The starting design was a 122-residue nanobody that lay against its target chiefly through CDR3, with support from CDR2 and the framework. The target was an alphaproteobacterial methylated-DNA--protein-cysteine methyltransferase, or possibly one domain of it. Structures and binding effects alike were computed rather than measured. Residues are numbered sequentially along each chain, not by an antibody scheme.

Target sequence: MPDVISVETPIGLLFARGSDAITHLGWTKKVKSSPNALLREAQRQIEAYFQGELKRFDLPLLPQGTSFQCQIWQHLKSIPYGNTVSYGALGATLSTSARAIGGACGANPIPLLIPCHRIVGQDGHLTGYSGGNGLQTKKQLLLLEKRYLNNSRSAPTQ

Starting nanobody: QVQLVESGGGSVQPGESLRLSCQASGRGFRILTMAWYRQAPGKQRELVARITIDGSTEYGDSAWGRFTISRDNTRNTVYLQMTSLNVEDTAVYYCNGIAQPSDVTGLLLMYWGRGTQVTVSS

Modelled complex:
């Protein structure tokens, strides 16, 4: 039985599953409590992300999918905080269609940690998101990152 | 930026009552939801009670019939009335708020207080 943790966030109650690596992240209605050391660390990082204190997750991920899906998810992980890439641009990079990129994004088993919210349509239009409240959740994540990217470093204390 | 400050914690004996308060301060935000969470040593933080700006409430399993959340929107203050306390209620109680900044439509931010200790011991 894989362990699970719940995390309260502004985008809802999230769950994360994993043992030696995170395999799933999603939305839930119920608090789940079967933690391990990895999941407690995931909770700390997710909380820090929503407070604007963490801009890069450092967690082992093991998403299950086809070779093609995993290739796309690996590229999504490289999109920096506060930045976006279009479906078409990533499709060109990977010699595939924007529709195929969108399909892999919708199949992402670890949203947030694999930042599919950072893929957008031409001209920045938001065209889909399978998690939480759909496009509203995607918009909230992008707005959060924009807010804290512009304040990306604290003023020096010296 | 919203600051949440808890008060009312302390040490009590089993069966006694406590009232916790949390005041939100800051300008340029609309506080939509306020809540109490608690964390006992070695345990995951858990919801105790939540209240929306409209007064709708939700209670966690640990609060069943013993705790009451209420809210004063004019003071931006949330209260937790705790009765029939037992040793298992010993925890740090955290205030939580979800706020919408006035200058960014659609953005929700979550804030936590530093927590207040409640200790129930015989």
């Amino acid at each position: 039985m894989p362990d699970v943790i719940s995390v309260e966030t502004p985008i809802g109650l999230l769950f994360a599953r994993g043992s030696d690596a995170i395999t799933h992240l999603g939305w839930t209605k119920k608090v789940k409590s079967s933690p391990n050391a990895l999941l407690r660390e995931a909770q700390r990082q997710i909380e820090a992300y929503f407070q604007g204190e963490l801009k890069r997750f450092d967690l082992p991920l093991l998403p299950q999918g086809t070779s093609f899906q995993c290739q796309i998810w690996q590229h999504l992980k490289s999109i920096p905080y506060g930045n976006t890439v279009s479906y078409g641009a990533l499709g060109a990079t990977l010699s595939t269609s924007a529709r195929a990129i969108g399909g892999a994004c919708g199949a992402n088993p670890i949203p947030l940690l694999i930042p599919c919210h950072r893929i957008v349509g031409q001209d920045g239009h938001l065209t889909g998101y399978s998690g939480g409240n759909g496009l509203q959740t995607k918009k909230q994540l992008l707005l959060l990152e924009k807010r804290y990217l512009n304040n990306s470093r604290s003023a020096p204390t010296q | 930026q919203v600051q949440l400050v808890e008060s009312g914690g302390g040490s009590v004996q089993p069966g006694e009552s406590l009232r916790l308060s949390c005041q939100a301060s800051g300008r340029g935000f609309r506080i939509l939801t306020m809540a109490w969470y608690r964390q006992a040593p070695g345990k995951q933080r858990e919801l105790v009670a939540r209240i929306t700006i409209d007064g709708s409430t939700e209670y966690g399993d640990s609060a069943w019939g013993r705790f009451t959340i209420s809210r004063d929107n004019t003071r931006n203050t949330v209260y937790l009335q705790m009765t029939s306390l037992n040793v298992e209620d010993t925890a740090v109680y955290y205030c939580n708020g979800i706020a919408q900044p006035s200058d960014v439509t659609g953005l929700l931010l979550m804030y936590w207080g530093r927590g207040t200790q409640v200790t129930v011991s015989s």

In CDR3, V104, L107, L108 and L109 covered a helical patch of the target comprising Q140, L143, L144 and R147, while D103 formed a salt bridge with R147. The binder's M110 rested on target E8, T9 and P10, where a strand runs into a loop. Target E8 also received a hydrogen bond from framework Y37 and a salt bridge from R50 in CDR2, and framework R45 paired with target E47. Each variant was compared with its parent, the best design up to that point.

The combination of R50→H, G106→N and L108→Y was a heavy loser for predicted binding and was discarded. No reliable pose emerged. Histidine, shorter than arginine and mostly uncharged, may have failed to keep the salt bridge to target E8, and the other two edits added bulk near target Q140.

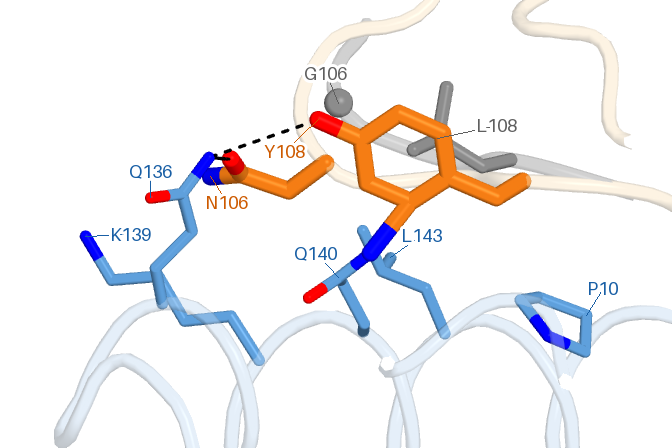
G106→N and L108→Y near target P10, Q140 and L143, with old side chains in gray, new ones in orange and target residues in blue. Dashes in these pictures mark polar contacts in a single prediction; only those that persist from model to model count as bonds in the text.

For the L108→K variant, binding was expected to be stronger than the parent's, and the edit was kept. Both residues packed against target Q140, so the contacts did not explain the gain. Lysine retains a long aliphatic stem but ends in a charge, which may better suit a site beside a polar glutamine.

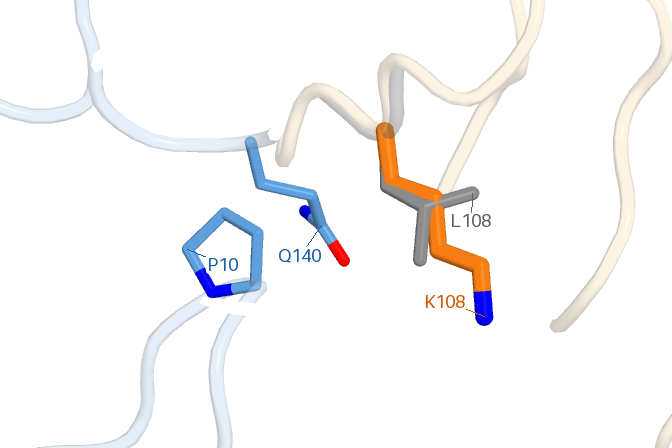
L108→K beside target P10 and Q140.

With F29→D, T105→P and L109→I, predicted binding improved, and all three were carried forward. F29 in CDR1 had grazed target R147, whereas aspartate made no lasting contact; position 105 only brushed target L143 before and after. I109 traded leucine's packing on R147 for light contact with target P10, F50, R147 and Y148. Elsewhere, the backbone of the binder's G106 gained a hydrogen bond to Q140, V104 packed on R147 and Q44 on target S33, although the R45 bridge was lost. Proline may have stiffened CDR3 favorably, but no edit could be credited alone.

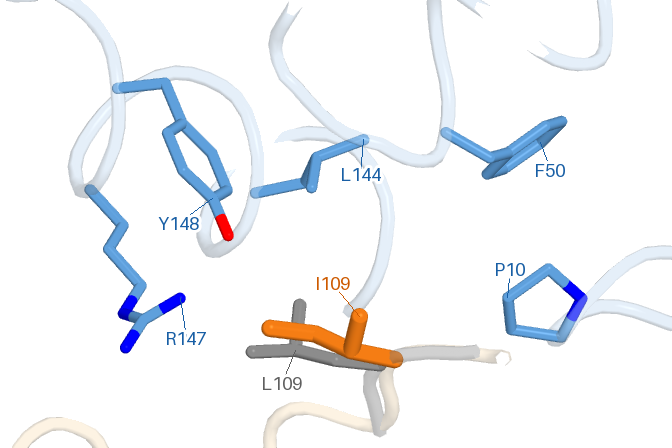
L109→I among target P10, F50, L144, R147 and Y148.

In the variant carrying G28→I, T33→I and R50→K, the binder's modelled hold was stronger, and this became the parent. The pose shifted. I33 in CDR1 packed on target E8, where threonine had made no steady contact, and K50 formed a salt bridge with E8, which R50 by then scarcely reached. Position 28 stayed clear of the target. The binder's I98 gained packing on T9 and P10 and R45 recovered its bridge to E47, while Y37 left E8 and Q44 left target S33. Pairing the glutamate's charge while covering its stem plausibly contributed.

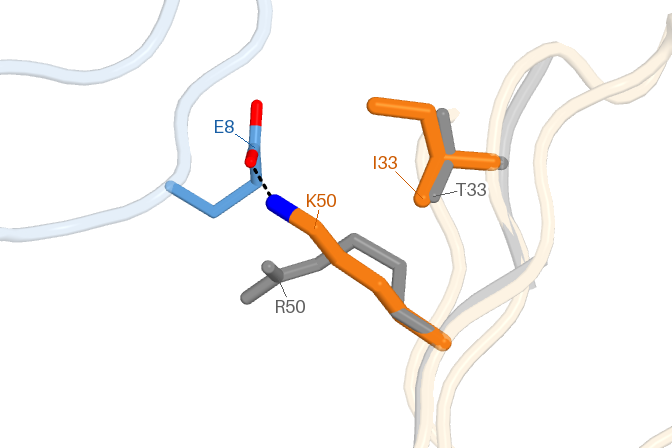
R50→K and T33→I at target E8, with the old binder laid onto the new pose.

V104→Y counted as a severe loss for predicted binding and was not kept. Valine had only skimmed target L143 and R147, yet with tyrosine the complex could not be placed with confidence. A small, branched residue here may matter more for the shape of CDR3 than for direct contact.

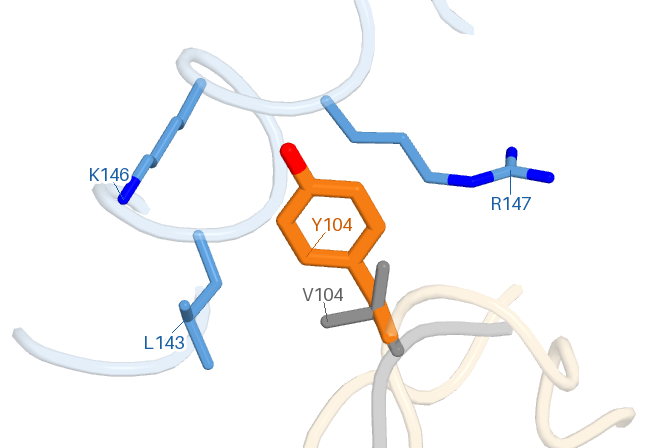
V104→Y near target L143, K146 and R147.

For E58→Q, G106→H and L107→Y together, the expectation was much weaker binding than the parent's. No dependable pose was found. E58 in CDR2 had been marginal, just reaching target K30, but G106 had hydrogen-bonded to Q140 and L107 had nestled against L143, L144 and R147. Two adjacent rings may have crowded this helix.

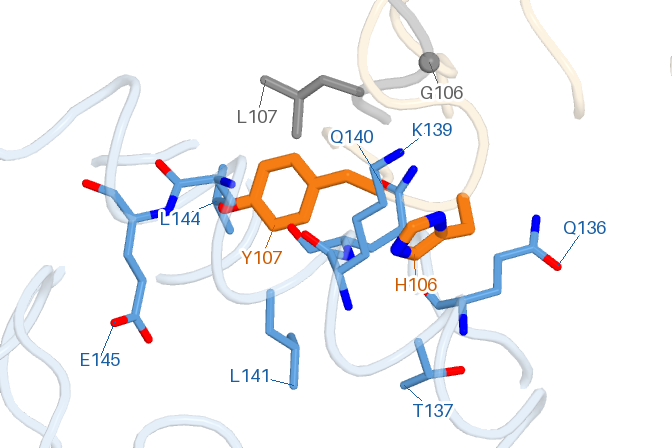
L107→Y and G106→H near target Q140, L141 and L144, with the variant laid onto the earlier design's pose.

Under D103→Q, G106→A and K108→R, computed binding suffered greatly. The binding mode became uncertain. Glutamine removed the charge that had paired with target R147, alanine restricted the backbone at the hydrogen bond to Q140, and arginine replaced a lysine that now packed on P10 and Q140 and made its own backbone bond to Q140. Any of these could have been responsible.

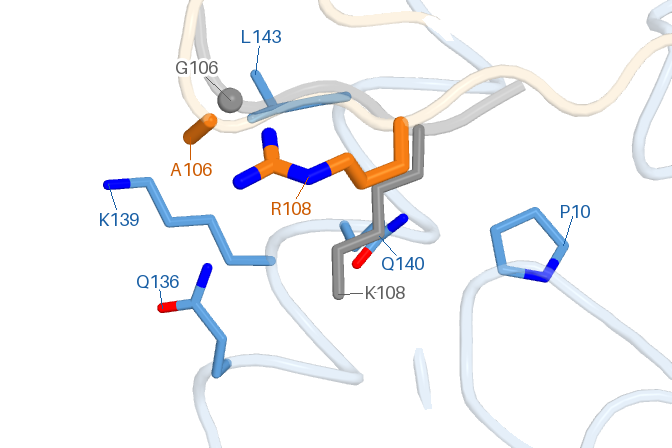
K108→R and G106→A near target P10, Q140 and L143.

With I98→L, P105→S and L107→V, the predicted hold was far weaker. The model settled on no convincing arrangement. P105 had no steady contact to lose, though serine would loosen the loop. Leucine altered the branching that had fitted target E8, T9 and P10, and valine shortened the reach toward L143 and L144.

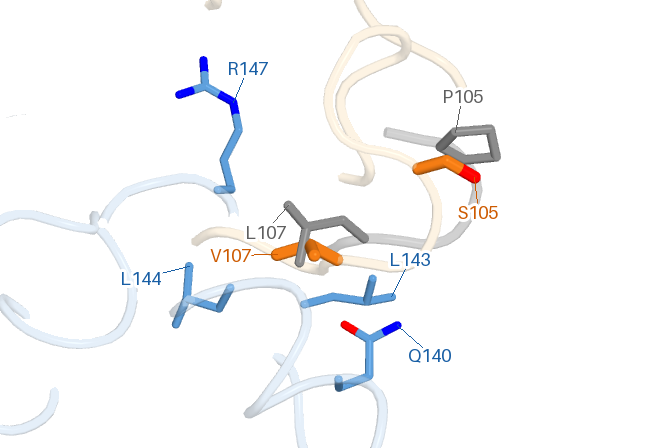
L107→V and P105→S near target Q140, L143, L144 and R147, with the variant laid onto the earlier design's pose.

The set I33→V, I98→Q and L107→M lost by a wide margin in predicted binding. It yielded no trustworthy pose. Valine offered less cover for target E8, glutamine brought a polar group to the packing on T9 and P10, and methionine was a more flexible partner for L143 and L144. Their effects could not be separated.

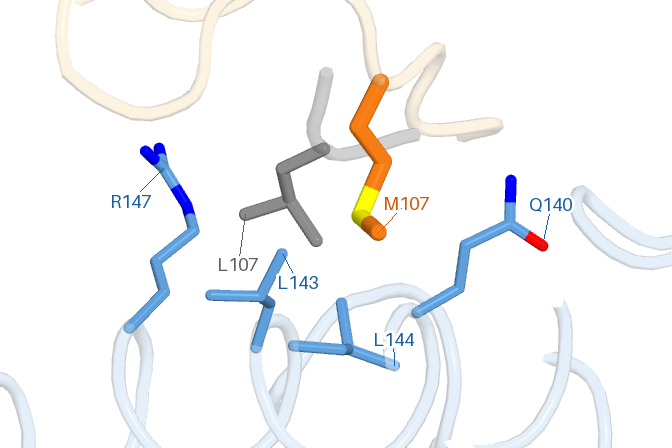
L107→M against target Q140, L143, L144 and R147.

For the I33→M, I98→V and D103→E variant, binding was expected to fall well below the parent's. Its placement was unresolved. The edits preserved hydrophobicity at target E8, T9 and P10 and negative charge opposite R147, which suggested that length and shape mattered at one or more of these sites.

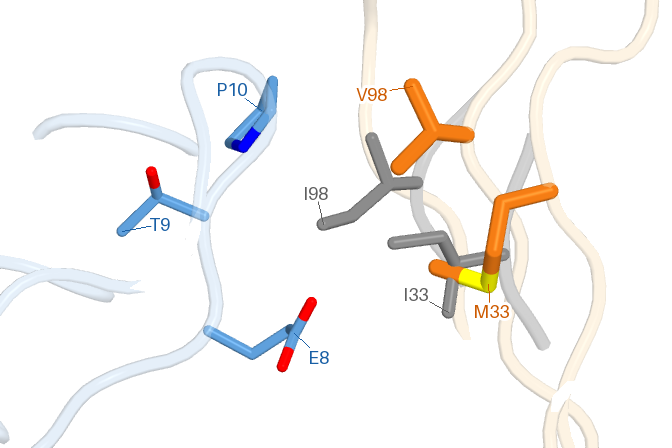
I98→V and I33→M beside target E8, T9 and P10.

As for V104→K, modelled binding suffered badly. Valine's light contact with target L143 and R147 gave way to no credible pose. Repulsion from R147 was possible, but neutral tyrosine had fared similarly, so the loss of a compact, branched side chain was the more economical explanation.

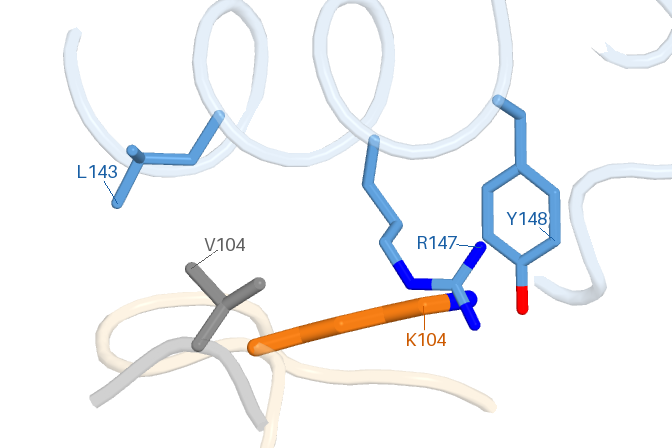
V104→K near target L143, R147 and Y148, with the variant laid onto the earlier design's pose.

In the I33→E, L107→R and I109→L variant, the computed hold was much weaker. No pose could be relied on. Glutamate put like charge beside target E8, and arginine did the same beside R147, at a site that had been filled by a hydrophobic residue. Leucine also reshaped a side chain that now packed on target Y148.

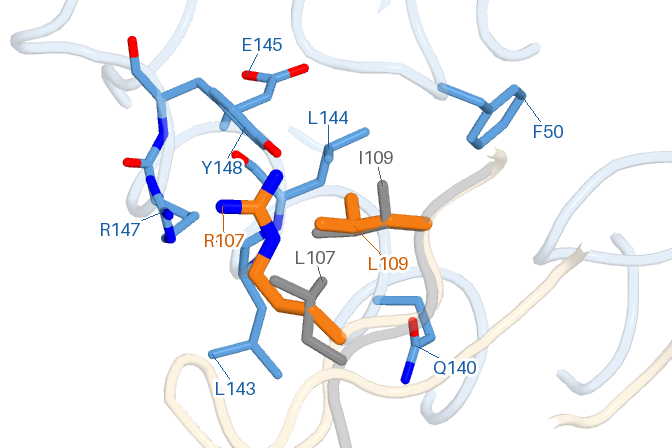
L107→R and I109→L near target F50, L144, R147 and Y148, with the variant laid onto the earlier design's pose.

Together, K50→T, L107→G and M110→I proved a major setback for predicted binding. The complex had no well-defined pose. Threonine could not form the salt bridge to target E8, and glycine left nothing to pack on L143 and L144. Isoleucine replaced a methionine that had spanned target P10, E47, F50 and Q51 and shared a backbone-to-backbone hydrogen bond with F50.

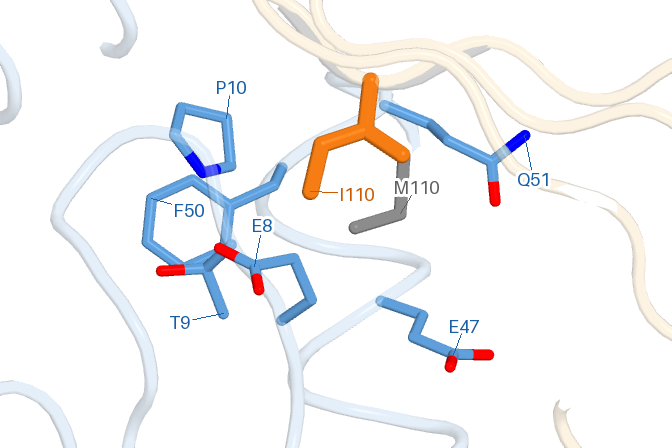
M110→I among target P10, E47, F50 and Q51, with the variant laid onto the earlier design's pose.

For I33→N, D103→Y and G106→T, far weaker binding than the parent's was expected. Again the pose was indeterminate. The edits made the cover over target E8 polar, removed the counter-charge to R147 and put a branched residue at the backbone bond to Q140. Every replacement of G106 had fared poorly, though always alongside other edits.

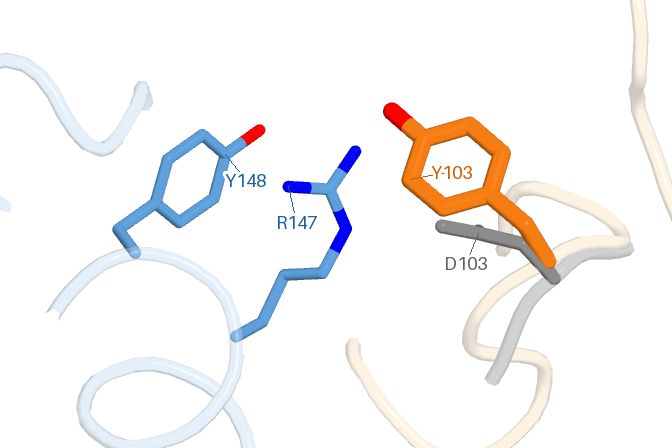
D103→Y near target R147 and Y148, with the variant laid onto the earlier design's pose.

With I98→V alone, predicted binding declined sharply, and the parent was retained. Isoleucine had packed on target E8, T9 and P10, whereas valine made no persistent contact. The binder's M110 moved onto E8 and T9, giving up E47 and its backbone bond to target F50; K108 lost P10, while V104 gained packing on L143. One methyl group thus appeared to support the neighboring contacts as well as its own.

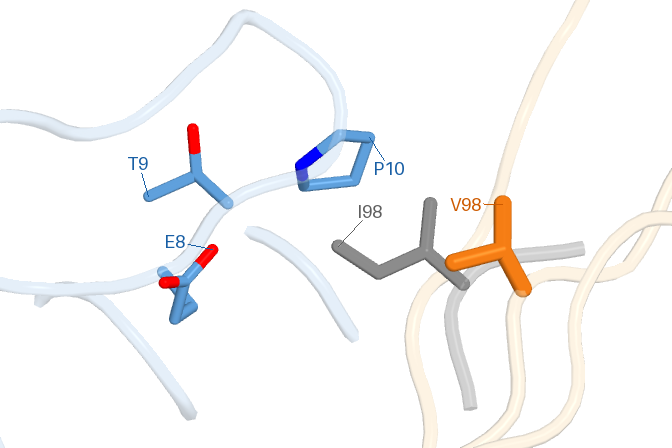
I98→V beside target E8, T9 and P10.

The best design carried G28→I, F29→D, T33→I, R50→K, T105→P, L108→K and L109→I. Its predicted binding was far better than that of the start, although the interface was modelled with only moderate confidence.

Final nanobody: QVQLVESGGGSVQPGESLRLSCQASGRIDRILIMAWYRQAPGKQRELVAKITIDGSTEYGDSAWGRFTISRDNTRNTVYLQMTSLNVEDTAVYYCNGIAQPSDVPGLKIMYWGRGTQVTVSS

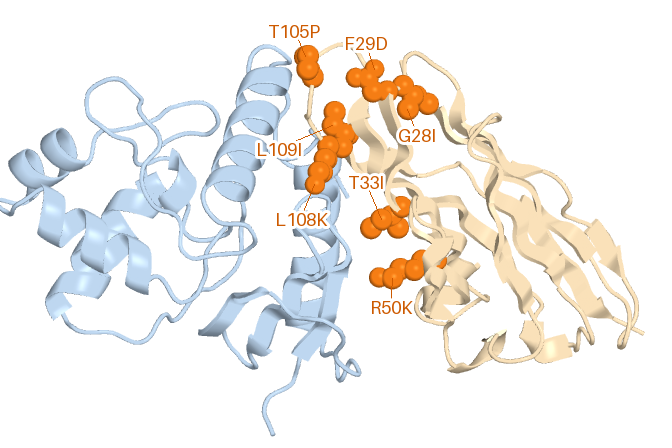
The whole final complex, with the target in pale blue, the binder in pale orange and side chains that differ from the start as orange spheres.

Taken together, the predictions favored a binder that engaged three parts of the target. At target E8, T9 and P10, they favored isoleucine at binder positions 98 and 33, with K50 pairing with the glutamate. Along the helix from Q140 to Y148, they favored D103 opposite R147, L107 on the two leucines, I109 on Y148, and G106 and K108 offering backbone hydrogen bonds to Q140. Around target E47, F50 and Q51, they favored the long, flexible M110, supported by framework R45 on E47, W112 on Q51 and Q44 on nearby R40.

The firmest guidance came from single edits: lysine over leucine at 108, isoleucine over valine at 98, and valine over tyrosine or lysine at 104. Combined edits argued more tentatively against adding a side chain at 106, replacing L107 or D103, and placing like charges beside target E8 or R147.